# Mutating an antibody Fv against a Bacteroidota glutathione S-transferase

The target is glutathione S-transferase from Bacteroidota.

Target sequence: MNLIYHIVSAADWARQESQPSYEATSLQTEGFIHLSTKEQVAGTLSRYYQHVPDLLLLHVDTDKLTSDLRYELATNQEPFPHLYGPLNKEAVVQIDTLTGQSSL

Starting Fv, with heavy (HC) and light (LC) chains each numbered sequentially: VH: EVQLVQSGAEVKKPGESLKISCKGSGYTFTDYNIGWVRQMPGKGLEWMGDILPEFSLIYYSEKFKVQVTISADKSISTAYLQWSSLKASDTAMYYCARQLGNDVNAFAYWGQGTLVTVSS VL: DIVMTQTPLSLSVTPGQPASISCRSSQSLLDVLGKNRLHWYLQKPGQSPQLLIYEASKRFEGVPDRFSGSGSGTDFTLKISRVEAEDVGVYYCMQTRSNPATFGQGTKVEIK

Structure prediction before any mutation:
Amino acid sequence: MNLIYHIVSAADWARQESQPSYEATSLQTEGFIHLSTKEQVAGTLSRYYQHVPDLLLLHVDTDKLTSDLRYELATNQEPFPHLYGPLNKEAVVQIDTLTGQSSL
Amino acid sequence: EVQLVQSGAEVKKPGESLKISCKGSGYTFTDYNIGWVRQMPGKGLEWMGDILPEFSLIYYSEKFKVQVTISADKSISTAYLQWSSLKASDTAMYYCARQLGNDVNAFAYWGQGTLVTVSS
Amino acid sequence: DIVMTQTPLSLSVTPGQPASISCRSSQSLLDVLGKNRLHWYLQKPGQSPQLLIYEASKRFEGVPDRFSGSGSGTDFTLKISRVEAEDVGVYYCMQTRSNPATFGQGTKVEIK
Repeated sequence: MNLIYHIVSAADWARQESQPSYEATSLQTEGFIHLSTKEQVAGTLSRYYQHVPDLLLLHVDTDKLTSDLRYELATNQEPFPHLYGPLNKEAVVQIDTLTGQSSL
Repeated sequence: EVQLVQSGAEVKKPGESLKISCKGSGYTFTDYNIGWVRQMPGKGLEWMGDILPEFSLIYYSEKFKVQVTISADKSISTAYLQWSSLKASDTAMYYCARQLGNDVNAFAYWGQGTLVTVSS
Repeated sequence: DIVMTQTPLSLSVTPGQPASISCRSSQSLLDVLGKNRLHWYLQKPGQSPQLLIYEASKRFEGVPDRFSGSGSGTDFTLKISRVEAEDVGVYYCMQTRSNPATFGQGTKVEIK
């Protein structure tokens, strides 16, 4: 019911196709996976993914998550969803293709 | 059934503003990209940009980025294409079109077109 | 920008005969998920474009099976097995592999 969103490269997603869970690099380097609320997606794309091709937008149902979800202050003192553990694929309810280079 | 209904033909003078509309029905408006395509008289098709209304994600062709504004009003299932100052070179047919699906970015459903004529 | 080149630009076909239209891209249209981001449209005289084929070879619902698409990477073909009078118009290929999305210049198909 409650949706949050994750931006991932198509290549990274494809490399983990056979796994029951997805792990972003940030899980190892920072201890959690970065996600966005609906209102935060455009800003995240603009700040971190300018001119990055081959992106997917994962729609994540928070009610289906098996890892600990926390909303923590980050960019602009705004709370962002952080997932402390792998993203179980049952929680991914939709995948959008974000074509080509963004010019947001 | 999926339908895209565009606003009517416009006759304008250079320097005037214009906002044309594309109303979607028969589907969940916020779930799909709506694109805008220009066809100049006697010419081919040009992608101008698209919007995914749920996220207000707007992608522009660099050629059109400073010339037009793409927007949507989710409450009335309507996408817009807008000029602040029209030029004679903006004379064209403008189509809106909806993508086939979230992971299929072909334009499957097209509006009837809006003819914009800009002349002094 | 990815340049899309269609050949021929004009085609005059005897009714009931096959027609073939080529589309070549300046870069590969095959994405990392294995999809060819190439689509075919028909614009009949005085009408909006209509989708025929998406992702190189997939026929859109309601499109007659005399239309078929093939190819991968940079070379794509639209075939009409038997041209009918209702098939006249301008055919466009379009890539959506990379923004800006771009169209070929069009192929006008006429009945002779």

All the structures and binding effects described here are computed predictions, and none has been measured.

## CDR-H3, CDR-L3 and the target's C-terminal stretch

HC N102M is predicted to bind far worse than the starting design, our baseline. In CDR-H3, the asparagine hydrogen-bonds to target Q94, rests against D96 and pairs its backbone with that of T97. The methionine mutant cannot be placed reliably on the target, so I can only infer that a short polar side chain suits this strand better than a long hydrophobic one.

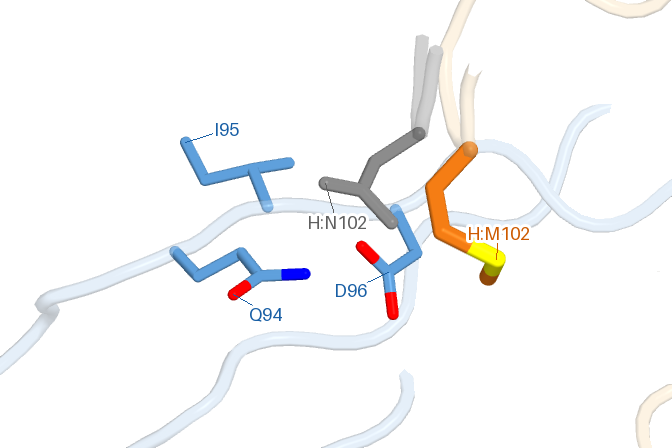
HC N102M is shown near target Q94, I95 and D96, with the old side chain gray, the new one orange and target residues blue. These views use one predicted model apiece and draw its polar contacts as dashes; a bond that most other predictions lack is treated as absent in the text.

With LC N99Y, the modelled interaction gets much weaker. This CDR-L3 asparagine lies against target T99 and hydrogen-bonds to it, whereas the tyrosine mutant has no dependable binding geometry. The larger ring may be hard to accommodate in this particular background.

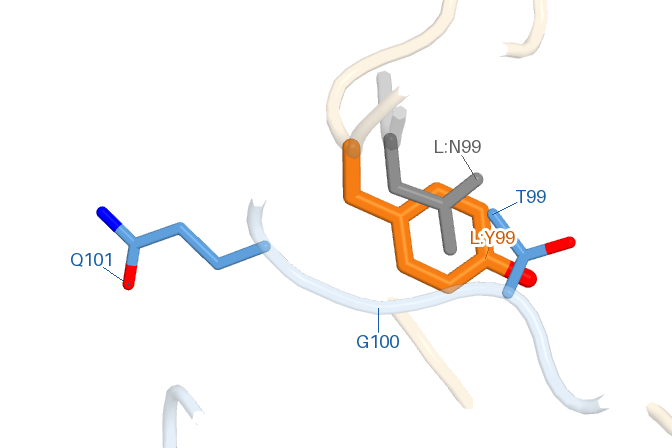
LC N99Y is shown beside target T99, G100 and Q101.

HC Y59I leaves predicted binding about the same, and the baseline keeps its tyrosine. The ring, in CDR-H2, lies against target S102 and L104. Isoleucine only grazes target Q101, and HC L57 loses its contact with target A42. Since these losses cost so little, packing against the very end of the target probably contributes little.

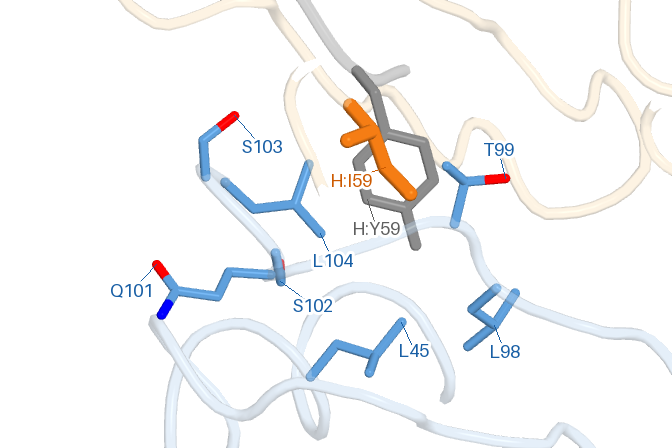
HC Y59I is shown among target residues including L45, Q101, S102 and L104.

## Charged and aromatic side chains in the CDRs

LC R97Y is expected to reduce affinity sharply. The arginine, in CDR-L3, forms a salt bridge with target D54, and with tyrosine there the complex cannot be modelled with confidence. A neutral ring offers the carboxylate no countercharge, which is a likely cause.

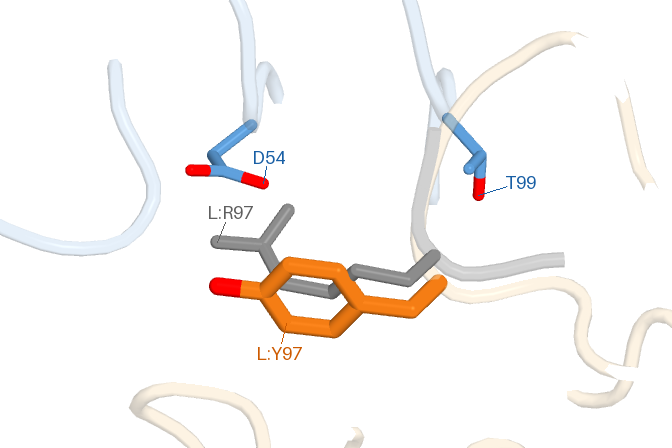
LC R97Y is shown with target D54 and T99.

HC D103N makes the modelled interaction far weaker. The CDR-H3 aspartate merely brushes target I95 and T97, yet swapping it for an amide of nearly the same shape leaves the Fv without a convincing placement. The contacts do not explain so large an effect, though the charge might help to shape the loop.

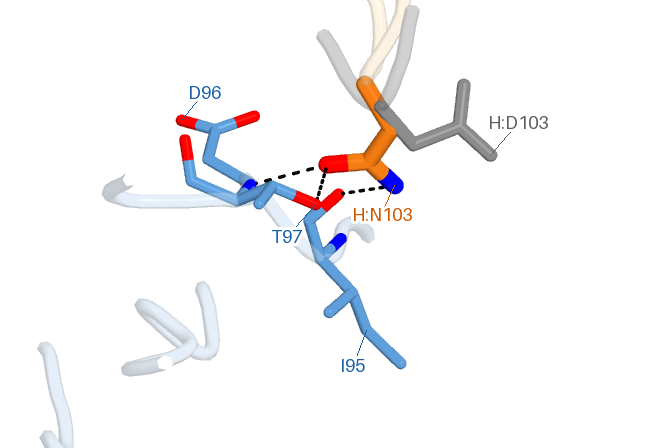
HC D103N is shown alongside target I95, D96 and T97.

For HC F55K, the prediction is much worse binding. The phenylalanine of CDR-H2 nestles among target Y5, K38, V41, L57 and H59, a largely hydrophobic patch where a helix meets strands. The mutant yields no trustworthy complex. Lysine removes the flat nonpolar surface and would bring a positive charge close to target K38, and either could be responsible.

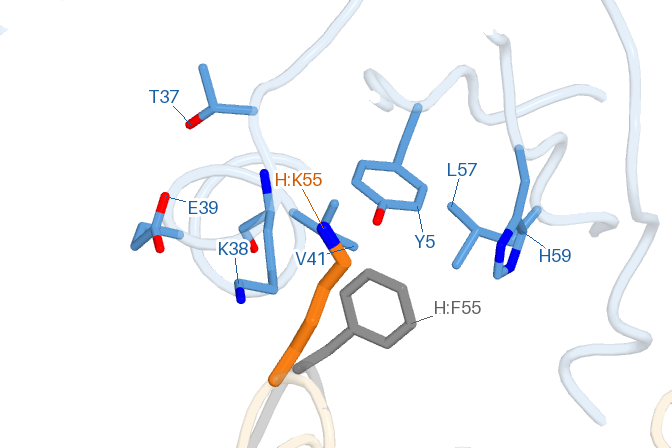
HC F55K is laid onto the earlier design's pose, among target residues including Y5, K38, V41, L57 and H59.

A large drop in affinity is expected from LC R97E. The salt bridge to target D54 is no longer possible, and no reliable arrangement of the partners emerges. Reversing the charge would set carboxylate against carboxylate, so I suspect repulsion on top of the lost attraction.

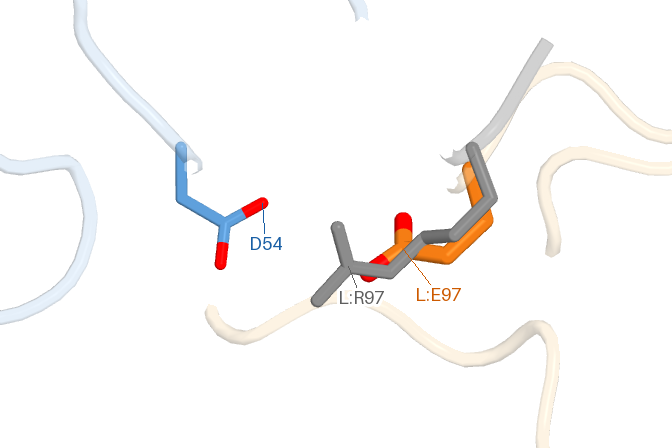
LC R97E is shown with target D54.

## CDR-H2 and CDR-L3

HC L52H + LC N99Y is predicted to bind better, and the pair becomes the baseline. HC L52, in CDR-H2, only skims target D96, and the histidine makes no persistent target contact. LC Y99 gives up the asparagine's hydrogen bond to target T99 but lies against T99 and Q101, with new backbone hydrogen bonds to target G100 and S102.

The surroundings adjust too. HC N105 gains a hydrogen bond to target T99, LC V32 meets target D54, and HC Y59 trades target L104 for Q101. Meanwhile HC F55 loses target H59, and HC Y60 loses its backbone hydrogen bond to target S103.

Recall that LC N99Y alone is predicted to bind far worse, so HC H52 changes how the tyrosine is tolerated. The histidine may act indirectly, letting the loops and the target's tail settle differently. It is never tried alone, so the gain belongs to the pair.

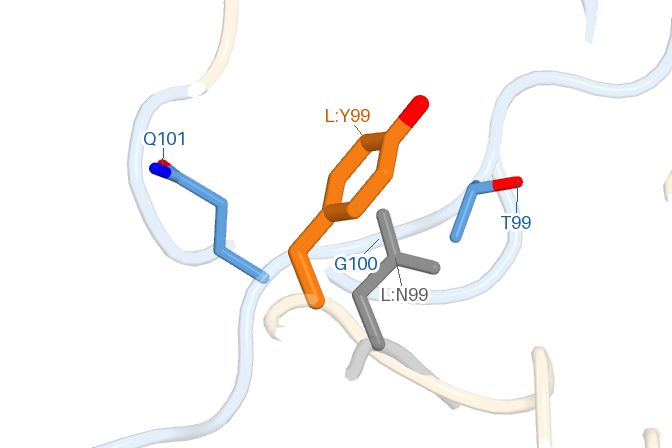
LC N99Y, from the double mutant, is shown with target T99, G100 and Q101.

On this baseline, LC R97L greatly weakens the modelled interaction. The salt bridge to target D54 disappears, and leucine makes only glancing contact with target T99 and G100. Hydrophobic bulk appears to be no substitute for the positive charge.

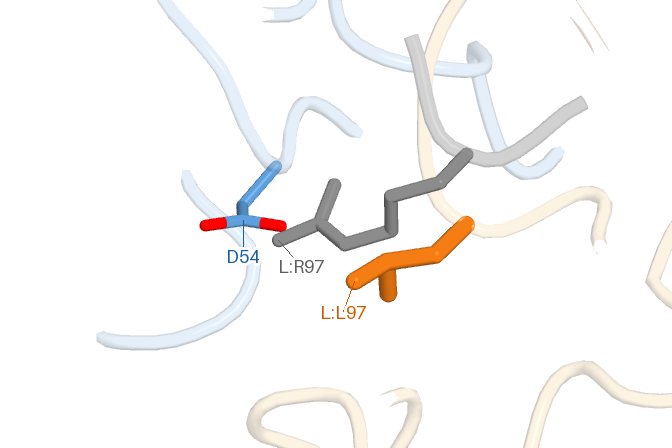
LC R97L is shown with target D54.

## CDR-H2 and the helix around target K38

HC E54W is expected to enhance affinity and joins the baseline. The glutamate lies against target K38 and forms a salt bridge with it. Tryptophan gives up the bridge, keeps the packing and adds a hydrogen bond to target Y5. My reading is that the indole, with a broad face for the lysine's aliphatic stem and an NH for hydrogen bonding, more than repays the lost ion pair.

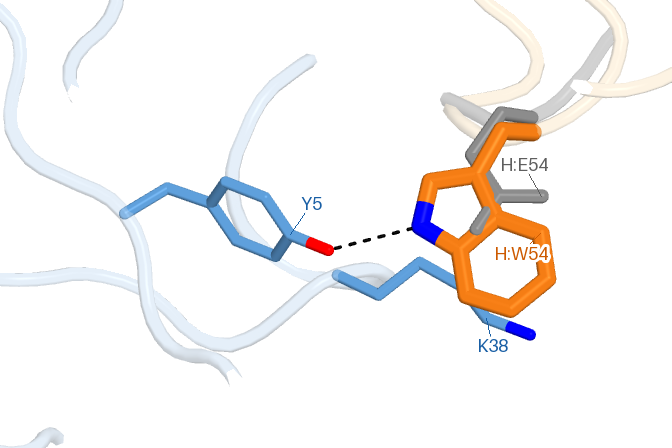
HC E54W is shown next to target Y5 and K38.

HC L57F + HC D103Y is predicted to bind far worse. In the baseline, HC L57 sits against target A42 and L45 on the helix, while HC D103 just reaches target T97. The double mutant has no well-defined position on the target. Either ring could crowd the interface, and the aspartate's charge is again missing, but the effects cannot be separated.

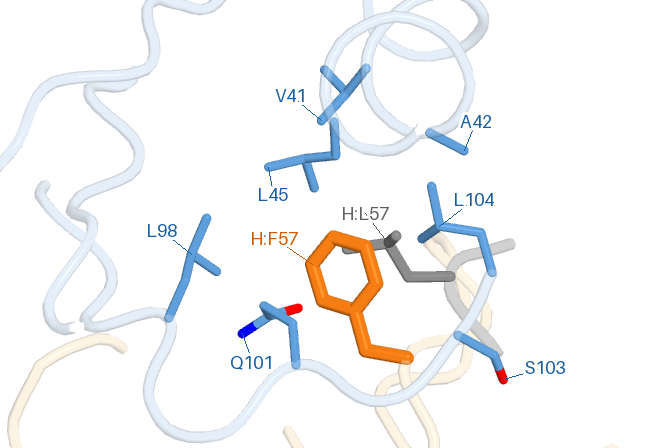
HC L57F is shown among target residues including V41, A42, L45 and L104.

The modelled interaction gets weaker with HC W54D + LC T96Q. Aspartate restores a salt bridge to target K38 and still lies against it, but the hydrogen bond to target Y5 goes. In CDR-L3, old and new side chains alike only graze target T99. The mutant also relieves a close approach between the positive charges of framework HC K74 and target K38, which evidently is not enough. Losing the indole looks the likelier cause, although the LC mutation may contribute.

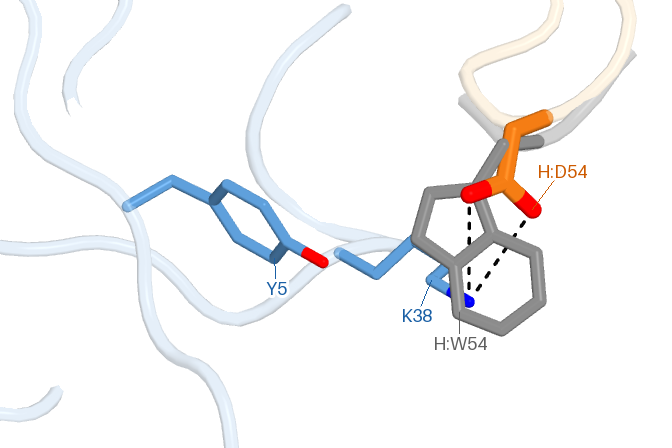
HC W54D is shown next to target Y5 and K38.

HC L57M + HC Y59L is expected to reduce affinity greatly. It replaces the leucine against target A42 and L45 and the tyrosine against target Q101, and the resulting complex is too uncertain to read. The neutral result for HC Y59I points suspicion at the more flexible methionine, but that result comes from a baseline in which the tyrosine has different contacts.

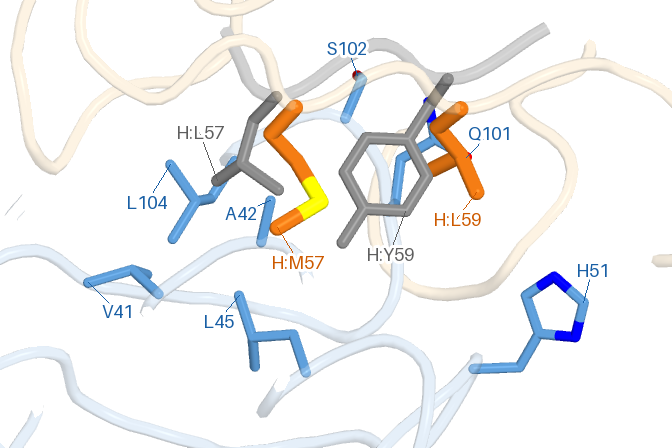
HC L57M + HC Y59L is shown with target residues including A42, L45, Q101 and S102.

## Around target D54 and L57

Predicted binding is far worse for LC R97Q. Glutamine comes just within reach of target D54 and T99 but cannot form the salt bridge, and LC Y99 loses its backbone hydrogen bond to target S102. Even a fairly long polar side chain falls short, which suggests that the charge itself matters and may also steady the rest of CDR-L3.

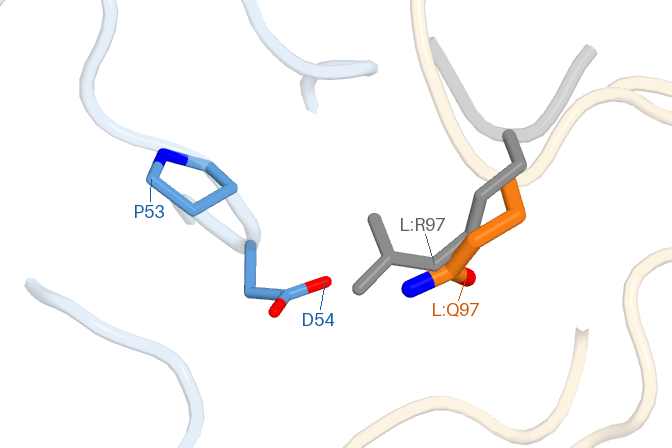
LC R97Q is shown beside target P53 and D54.

With HC F55L + HC N105D, the modelled interaction becomes much weaker. In the baseline, the phenylalanine contacts target Y5, K38, V41 and L57, and the CDR-H3 asparagine hydrogen-bonds to target T99. No credible binding mode is found for the mutant. Leucine may underfill the patch, and aspartate lacks the amide's hydrogen-bond donor, but neither can be blamed alone.

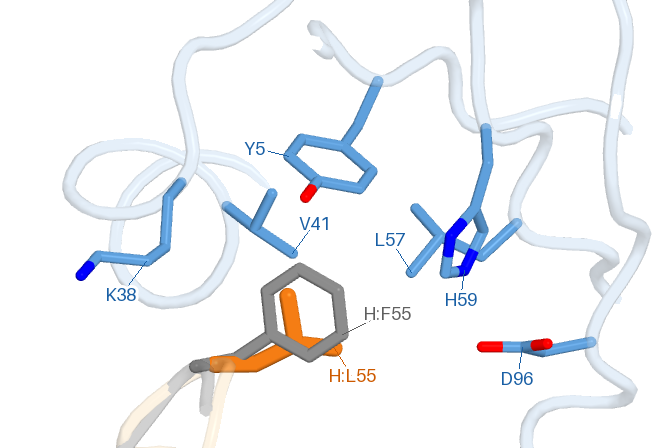
HC F55L is laid onto the earlier design's pose, with target residues including Y5, K38, V41 and L57.

LC D31H is predicted to bind worse, so the baseline stands. The CDR-L1 aspartate has only a marginal contact with target D54, and histidine has similarly faint ones with target A10, D54 and T97. Nothing in these contacts accounts for the loss.

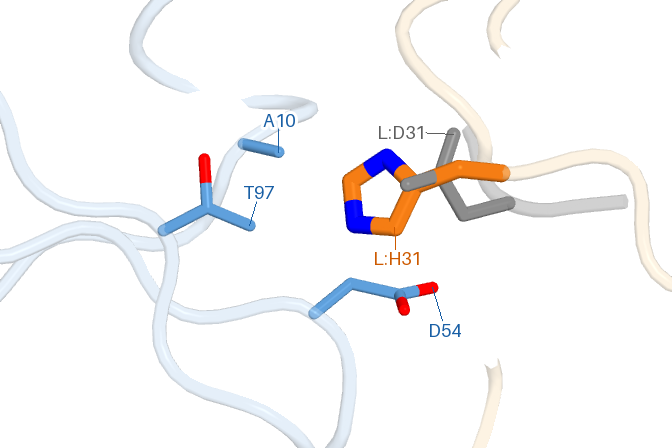
LC D31H is shown with target A10, D54 and T97.

## The whole interface

The best design carries HC L52H + HC E54W + LC N99Y. It is predicted to bind far better than the start, with moderate confidence in the modelled interface.

Final sequence: VH: EVQLVQSGAEVKKPGESLKISCKGSGYTFTDYNIGWVRQMPGKGLEWMGDIHPWFSLIYYSEKFKVQVTISADKSISTAYLQWSSLKASDTAMYYCARQLGNDVNAFAYWGQGTLVTVSS VL: DIVMTQTPLSLSVTPGQPASISCRSSQSLLDVLGKNRLHWYLQKPGQSPQLLIYEASKRFEGVPDRFSGSGSGTDFTLKISRVEAEDVGVYYCMQTRSYPATFGQGTKVEIK

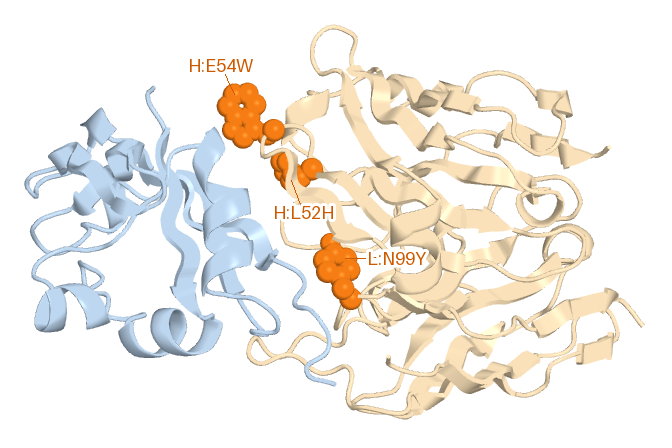
The whole final complex is shown with the target pale blue, the binder pale orange and the side chains that differ from the start as orange spheres.

The predictions favor an aromatic and hydrophobic CDR-H2. HC W54 meets target Y5 and K38 and is preferred to an acid, HC F55 covers the patch around target V41 and L57, and HC L57 rests on target A42 and L45. The case for that leucine is less firm, because it is only replaced in double mutants.

Opposite target D54, they favor the positive charge of LC R97, where aromatic, aliphatic, acidic and neutral polar replacements all sharply reduce predicted affinity. Along target D96 to T99, they favor short polar side chains in CDR-H3: HC N102, HC D103 and, less directly tested, HC N105. On the target's tail, they favor LC Y99, with its packing and backbone hydrogen bonds, when HC H52 accompanies it.

The changes to avoid are removing the charge of LC R97 or HC D103, putting lysine in place of HC F55, methionine in place of HC N102 or histidine in place of LC D31, and introducing LC Y99 alone. Sparse contacts do not make a position free to change, and a mutation that lowers predicted affinity by itself may still be useful with a partner.